# Reshaping a nanobody against a Kriegella receiver domain

Our target was a response regulator receiver domain-containing protein from Kriegella, and our binder a 122-residue nanobody.

Target sequence, possibly a single domain of the protein: MKKVETVYIIDDDEIAIFCIKKSLKQIAFCDNLIIFNDGITALDHFVKLAKNNIKSSSIIFLDINMPEMSGWHFLEELKNISGNEAGKDGIYVMSSSLDVADIEKVHNNSLATKFLPKPVTSALLLDIF

Starting nanobody: EVQLQASGGGFVQPGGSLRLSCAASGSTSGLRSIGWFRQAPGKEREFVSAIVFTRKDMSYYADSVKGRFTISRDNSKNTVYLQMNSLRAEDTATYYCAPGGRSSSRTGPRYWGQGTQVTVSS

Modelled complex:
């Protein structure tokens, strides 16, 4: 598996964040880990990166069920950022439920790479990457 | 909506032990995990431990408590326990339990409740 420069976690659930942080640390997945507790703050960050022409490889782990801005709404806004390179190495959409409609929505989304059931374990990461 | 009640705090000397309980009631069908958090006066609330309800429950610990604290669940009683051993003064805090998963307001007293006080002092 090739190492990515930056991993983003976008999730309002502190338990889920801790689980995936621990899993990433166990397999030394990335050099930088950046966490956003909501989609709005994450979008502001990516807009700034695009405006400053900051190029880097990154993977995004994105929760669907967030208050105020769902993961779906986040993906639509991200698509509209001119010059955006966030998540070019993959956007992985997370949910604690195995809702078939959500799985199909991820499959049909132009930015999303794959649906991941929570908890995101080191075993799951090794199986995918 | 699920209701979580934390209890079992108290005073203990350094090196001692306490067992906290988090009892779940109400609508528990969507409950996928329970976490313990703590807050000392003048400090931000921090993660302590969590249990994620999978086929084999998965337990998670902050580095500061790993090896000293053990989280467990009693399926028959919808109760999660935090066994705290080898307690230190820096473990002094109000301990809260909270659900993970689906979004809700994660601020204010309805989400966090009253908590249970743990005081480690000689």
């Amino acid at each position: 598996m090739k190492k990515v420069e930056t991993v983003y976690i976008i999730d309002d659930d502190e338990i889920a964040i801790f689980c995936i942080k621990k899993s990433l640390k166990q397999i030394a997945f990335c050099d930088n880990l950046i966490i956003f507790n909501d989609g709005i703050t994450a979008l502001d960050h990516f807009v700034k990166l695009a405006k400053n022409n900051i190029k880097s490889s990154s993977i995004i782990f994105l929760d669907i069920n967030m208050p105020e801005m769902s993961g779906w709404h986040f993906l639509e806004e991200l698509k509209n950022i001119s010059g955006n390179e966030a998540g070019k190495d993959g956007i992985y959409v997370m949910s604690s439920s195995l809702d078939v409609a959500d799985i199909e929505k991820v499959h049909n989304n132009s930015l999303a790479t794959k649906f991941l059931p929570k908890p995101v374990t080191s075993a799951l990461l090794l199986d995918i990457f | 909506e699920v209701q979580l009640q934390a209890s079992g705090g108290g005073f203990v000397q350094p090196g001692g032990s306490l067992r906290l309980s988090c009892a779940a009631s109400g609508s528990t069908s969507g409950l996928r995990s329970i976490g313990w958090f703590r807050q000392a006066p003048g400090k931000e609330r921090e993660f302590v431990s969590a249990i994620v309800f999978t086929r084999k429950d998965m337990s998670y610990y902050a580095d500061s408590v790993k090896g000293r604290f053990t989280i467990s669940r009693d399926n028959s009683k919808n109760t999660v326990y935090l066994q705290m051993n080898s307690l230190r003064a820096e473990d002094t805090a109000t301990y809260y339990c909270a659900p993970g998963g689906r979004s809700s307001s994660r601020t204010g007293p309805r989400y966090w409740g009253q908590g249970t006080q743990v005081t480690v002092s000689s």

The site centred on a helical stretch of the target bearing Glu14, Ile15, Phe18, Cys19 and Lys22. Around it, loops presented the acidic Asp12 and Asp13, along with Asn65, Ser96, Pro119 and Thr121. Numbering runs sequentially along each chain, without an antibody scheme.

Every structure and every effect here was computed, and none was measured.

## 1. G35N

G35N was predicted to render the nanobody far less potent at binding than the starting design. Gly35, in CDR1, had only brushed the target's Ile15, and with asparagine there the model could not place the binder reliably. A polar side chain may have found no room beside that hydrophobic residue. The swap was dropped.

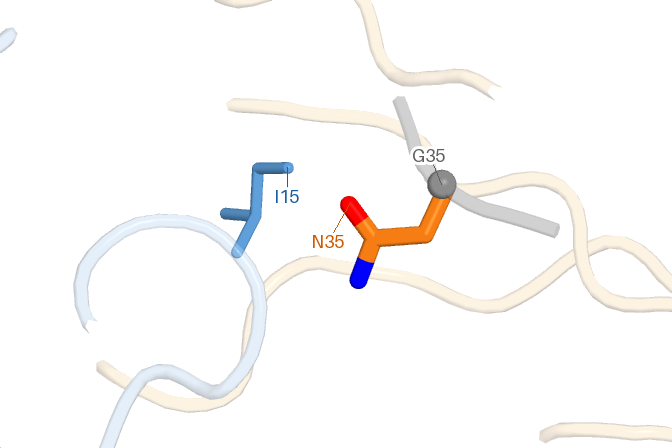
G35N beside the target's Ile15, with the old side chain gray, the new one orange and target residues blue. Throughout, dashed lines are the polar contacts of just the one model drawn; only those that persist from model to model count as bonds in the text.

## 2. I34L

Introduced next door, I34L was a large setback for predicted binding, and was discarded. The binder's Ile34 had also grazed Ile15, but the leucine version had no dependable docking arrangement. Such a faint contact hardly explained the loss; moving the side chain's branch point may have disturbed the nanobody's own packing.

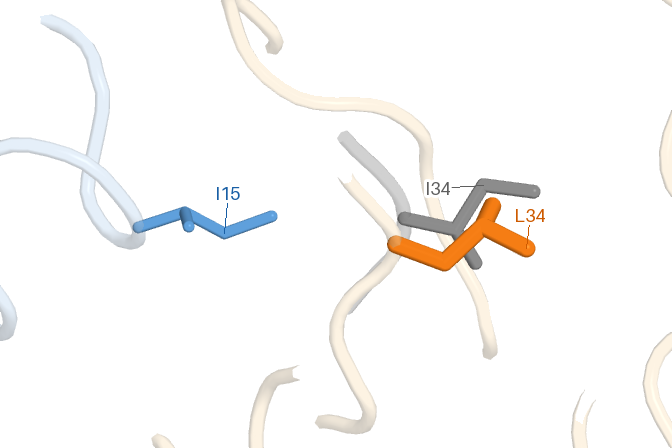
I34L near the target's Ile15.

## 3. G100L/S103Y

Once G100L/S103Y was introduced, the modelled interaction weakened sharply, so we kept the starting design. In CDR3, Gly100 had lightly touched the target's Asp13 and Ile15, and Ser103 its Asp12 and Pro67. No credible complex emerged afterwards. Either bulky replacement could have crowded the interface.

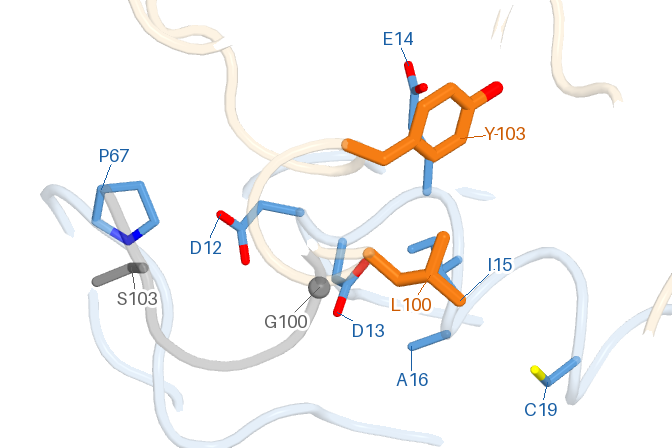
G100L/S103Y laid onto the earlier design's pose, with target residues including Asp12, Asp13, Ile15 and Pro67.

## 4. M58L

For M58L, the computed verdict was stabilizing for binding. In CDR2, Met58 had rested against the target's Thr121, whereas Leu58 lay against Pro119. A compact, branched hydrocarbon plausibly suited the proline ring. This became the best design so far.

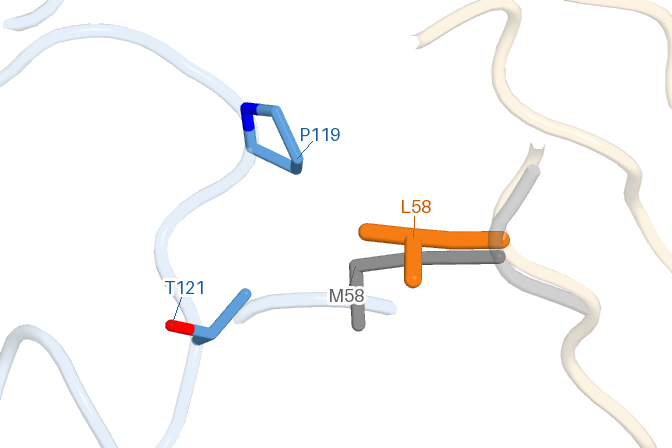
M58L with the target's Pro119 and Thr121.

## 5. V52Y

With V52Y, the predicted association seemed to deteriorate, and valine stayed. The binder's Val52, in CDR2, had leaned on the target's Pro119; tyrosine reached both Pro119 and Ile15. The binder's Tyr60 also gained Pro119, but its Ser33 lost Ile15 and its Thr54 lost Pro119. The larger ring apparently won contacts at its neighbours' expense.

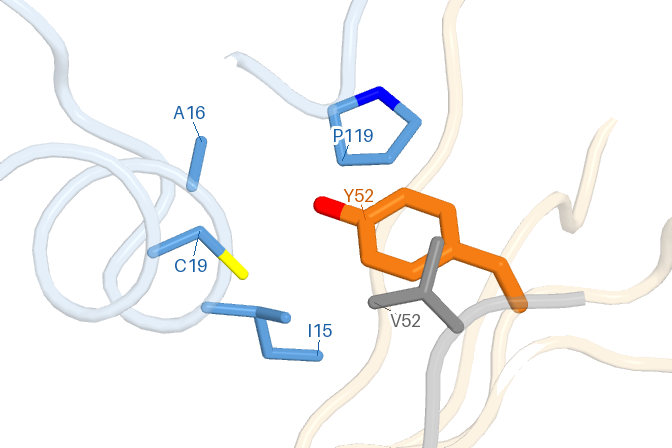
V52Y among the target's Ile15, Ala16, Cys19 and Pro119.

## 6. R32H/R106N

R32H/R106N was expected to make the binder less potent than the best design so far, and was set aside. In CDR1, histidine skimmed the target's Ser96 much as arginine had. Arg106, in CDR3, had begun with a salt bridge to the target's Asp12 but by now had no stable partner; asparagine merely grazed Asp12. These contacts explained little, though losing positive charge near an acidic patch might have mattered.

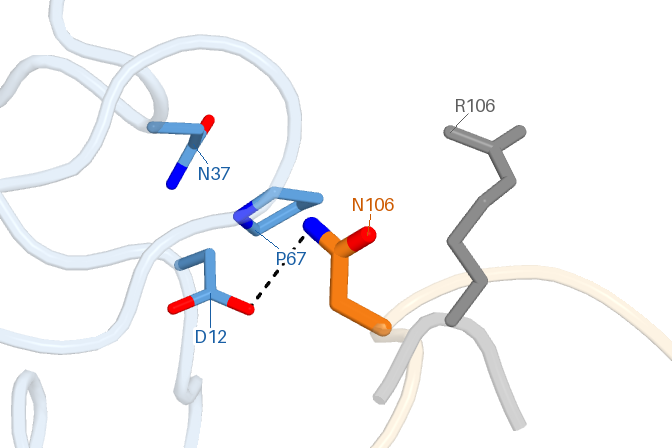
R106N with the target's Asp12, Asn37 and Pro67, the old binder laid onto the new pose.

## 7. V52T/S103D

Introduced together, V52T/S103D dealt predicted binding a major setback, and neither swap was kept. The binder's position was no longer well defined. Threonine added a hydroxyl where valine had met the target's Pro119, and aspartate put negative charge where serine had brushed its Asp12. Either mismatch could have been responsible.

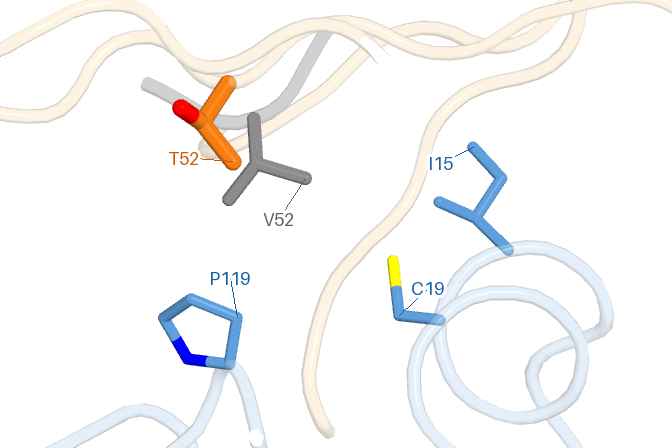
V52T laid onto the earlier design's pose, near the target's Ile15, Cys19 and Pro119.

## 8. R102D

Once R102D was introduced, the modelled interaction persisted essentially unaltered. Arg102, in CDR3, had lacked a consistent partner. Aspartate nestled against the target's Ser96, hydrogen-bonding to its side chain and backbone, while the binder's Tyr61 gained a backbone hydrogen bond to Lys22. Those bonds may only have repaid the cost of shedding water, and the best design so far stood.

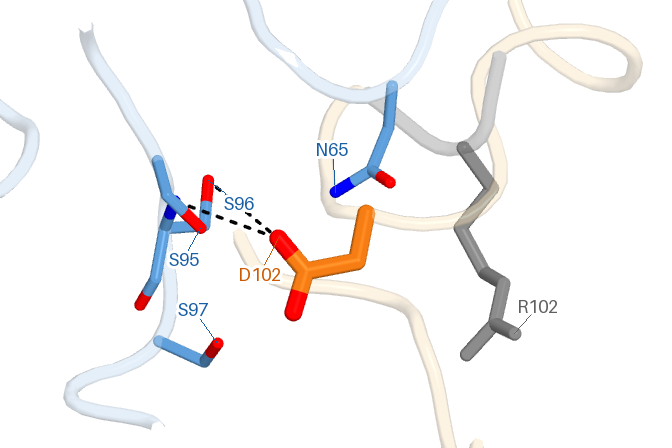
R102D with the target's Asn65, Ser95, Ser96 and Ser97.

## 9. L58F/R106T

The computed verdict on L58F/R106T was strongly destabilizing for binding, and we left both behind. The binder's Leu58 had sat against the target's Pro119, while Arg106 had held no regular contact. With the swaps, no trustworthy binding mode was found. Phenylalanine may have been too bulky, or the arginine's charge may have been missed.

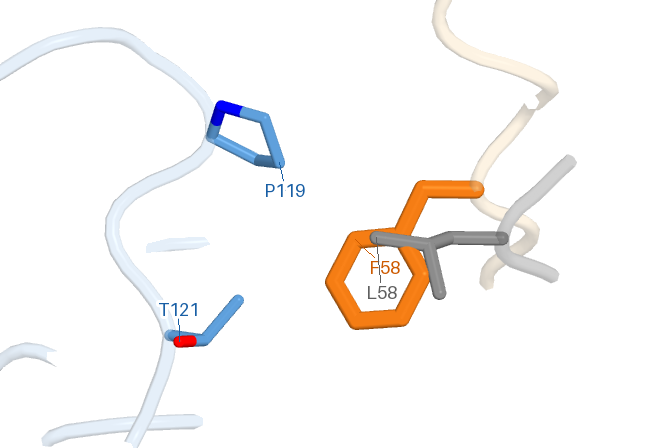
L58F near the target's Pro119 and Thr121.

## 10. R102D/G108S

With R102D/G108S, the predicted association seemed to improve, and both swaps entered the best design so far. Where Arg102 had found no partner, Asp102 now lay against the target's Asn65 and hydrogen-bonded to it, a natural pairing of carboxylate and amide. Position 108 made no lasting target contact before or after. Since R102D alone had been neutral, serine may have helped indirectly by shaping CDR3, though it was never tried by itself.

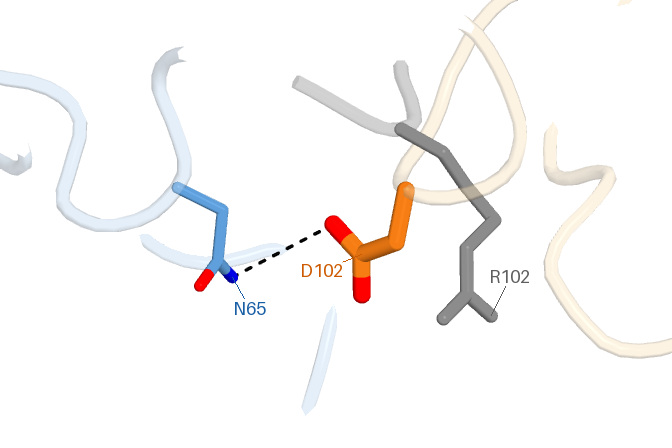
R102D beside the target's Asn65.

## 11. V52S

V52S was predicted to leave the binder far less potent, so valine again remained. Val52 had covered the target's Pro119, and with serine the model settled on no convincing complex. A small, polar side chain probably could not supply the nonpolar surface needed there.

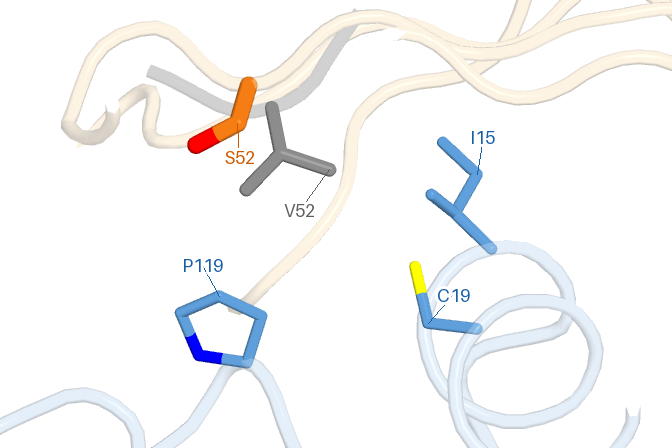
V52S laid onto the earlier design's pose, with the target's Ile15, Cys19 and Pro119.

## 12. T54I/D102N

Introduced into this binder, T54I/D102N was a severe setback for modelled binding, and was not retained. In CDR2, Thr54 had touched the target's Pro119, but isoleucine met Ser96 and Lys118 instead. Asn102 stayed against Asn65 without aspartate's hydrogen bond, and the binder's Arg106 lost a contact it had regained with Asp12. Either the CDR2 shift or the missing bond could have been costly.

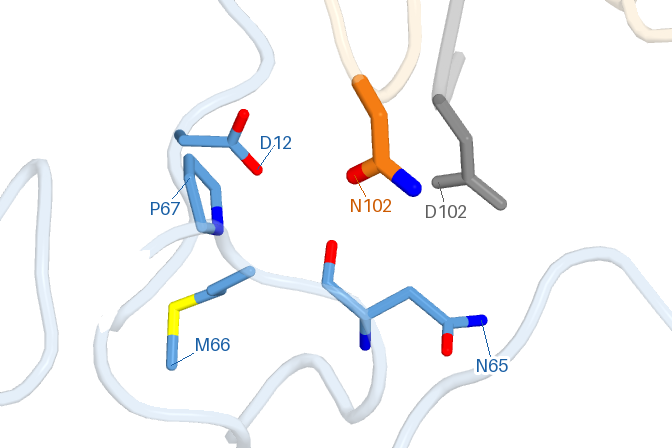
D102N with the target's Asp12, Asn65, Met66 and Pro67, the old binder laid onto the new pose.

## 13. A98Y

Once A98Y was introduced, the predicted interaction strengthened. Ala98, at the base of CDR3, had scarcely reached the target's Ile15. Tyrosine pressed against Glu14 and Ile15 and hydrogen-bonded to the backbone of Asp12 and Glu14. Its ring likely filled spare room while its hydroxyl anchored it, outweighing the loss of the binder's Arg106 contact with Asp12. This became the best design so far.

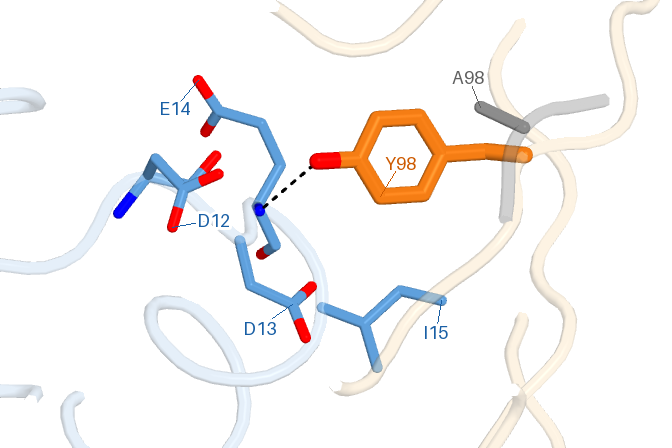
A98Y with the target's Asp12, Asp13, Glu14 and Ile15.

## 14. Y98A/D102K

For Y98A/D102K, the computed verdict was heavily destabilizing for binding, and the pair was rejected. Alanine gave up tyrosine's packing and hydrogen bonds, keeping a faint touch on the target's Ile15. Lys102 abandoned Asn65 and just grazed Asp12. The binder's Arg106 gained a salt bridge and packing with Glu14, plus a hydrogen bond to Asp12's backbone, apparently without compensating. Losing tyrosine probably hurt, but lysine's share could not be separated.

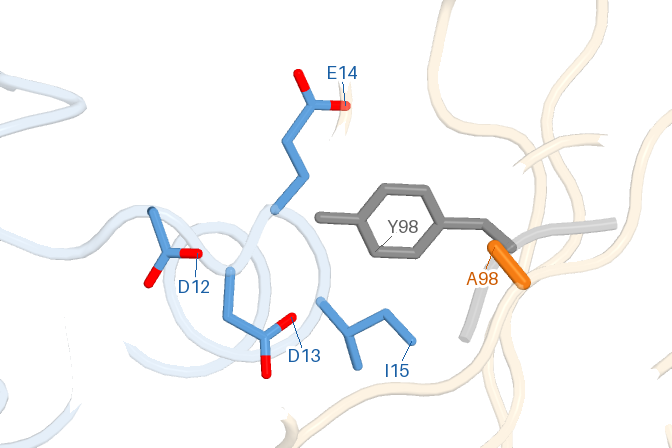
Y98A with the target's Asp12, Asp13, Glu14 and Ile15.

## 15. V52Y

With V52Y, now on the updated binder, the predicted association seemed to hold. Tyrosine extended valine's contact with the target's Pro119 to Ile15 and Cys19, but the binder's Thr54 lost Pro119 and its Tyr60 lost Phe18. This exchange looked roughly even, unlike in design 5, suggesting that the ring's cost depended on its surroundings. Valine was kept.

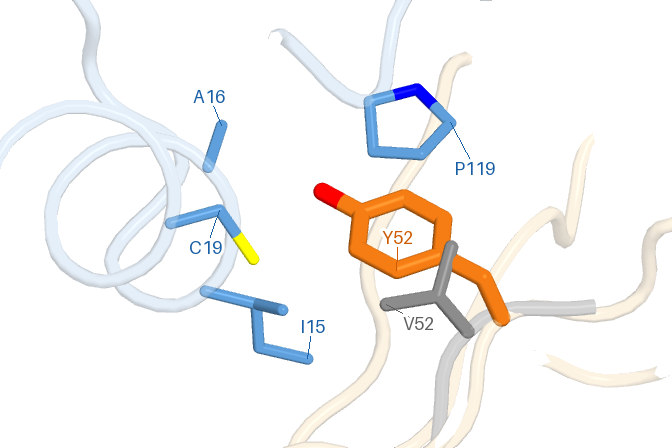
V52Y among the target's Ile15, Ala16, Cys19 and Pro119.

## What this target wanted

The overall best was design 13, carrying M58L/A98Y/R102D/G108S. Its interface was confidently modelled, and its predicted binding far exceeded that of the start.

Final sequence: EVQLQASGGGFVQPGGSLRLSCAASGSTSGLRSIGWFRQAPGKEREFVSAIVFTRKDLSYYADSVKGRFTISRDNSKNTVYLQMNSLRAEDTATYYCYPGGDSSSRTSPRYWGQGTQVTVSS

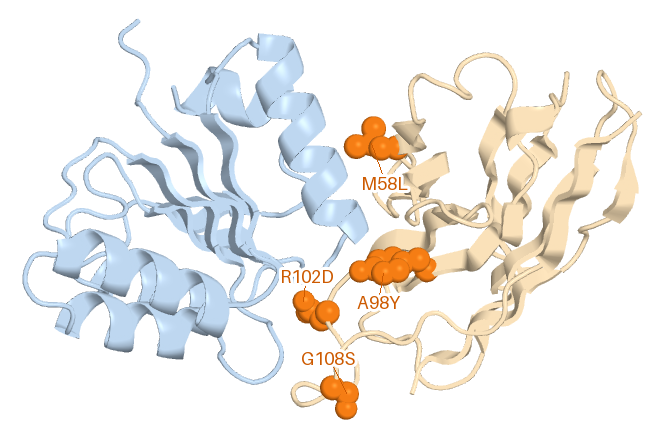
The final complex, with the target pale blue, the binder pale orange and side chains that differ from the start as orange spheres.

The predictions favored largely nonpolar cover over the target's helix. The binder's Ser33, Phe37 and Ala50 met Ile15, while Phe47 and Tyr60 met Phe18. Tyr98 added an aromatic ring that could also hydrogen-bond to the target's backbone.

At the target's Pro119, they favored modest side chains: hydrophobic Val52, with Thr54 alongside. Leucine was preferred to methionine at binder position 58, although its Pro119 contact did not persist in the final model.

At the polar rim, they favored Asp102, accompanied by Ser108, bonding to the target's Asn65. In the final model the binder's Arg106 also bonded to Asn65, Gly101 made a backbone hydrogen bond to Asp13, and Arg110 formed salt bridges with Asp12 and Asp13.

They argued against asparagine at binder position 35, leucine at 34 and serine at 52, where tyrosine brought no gain either. Replacing Gly100, Ser103 or Arg106 also looked risky, though those swaps were only seen in pairs. Added contacts were not enough on their own: the predictions favored side chains that fitted this surface without displacing their neighbours.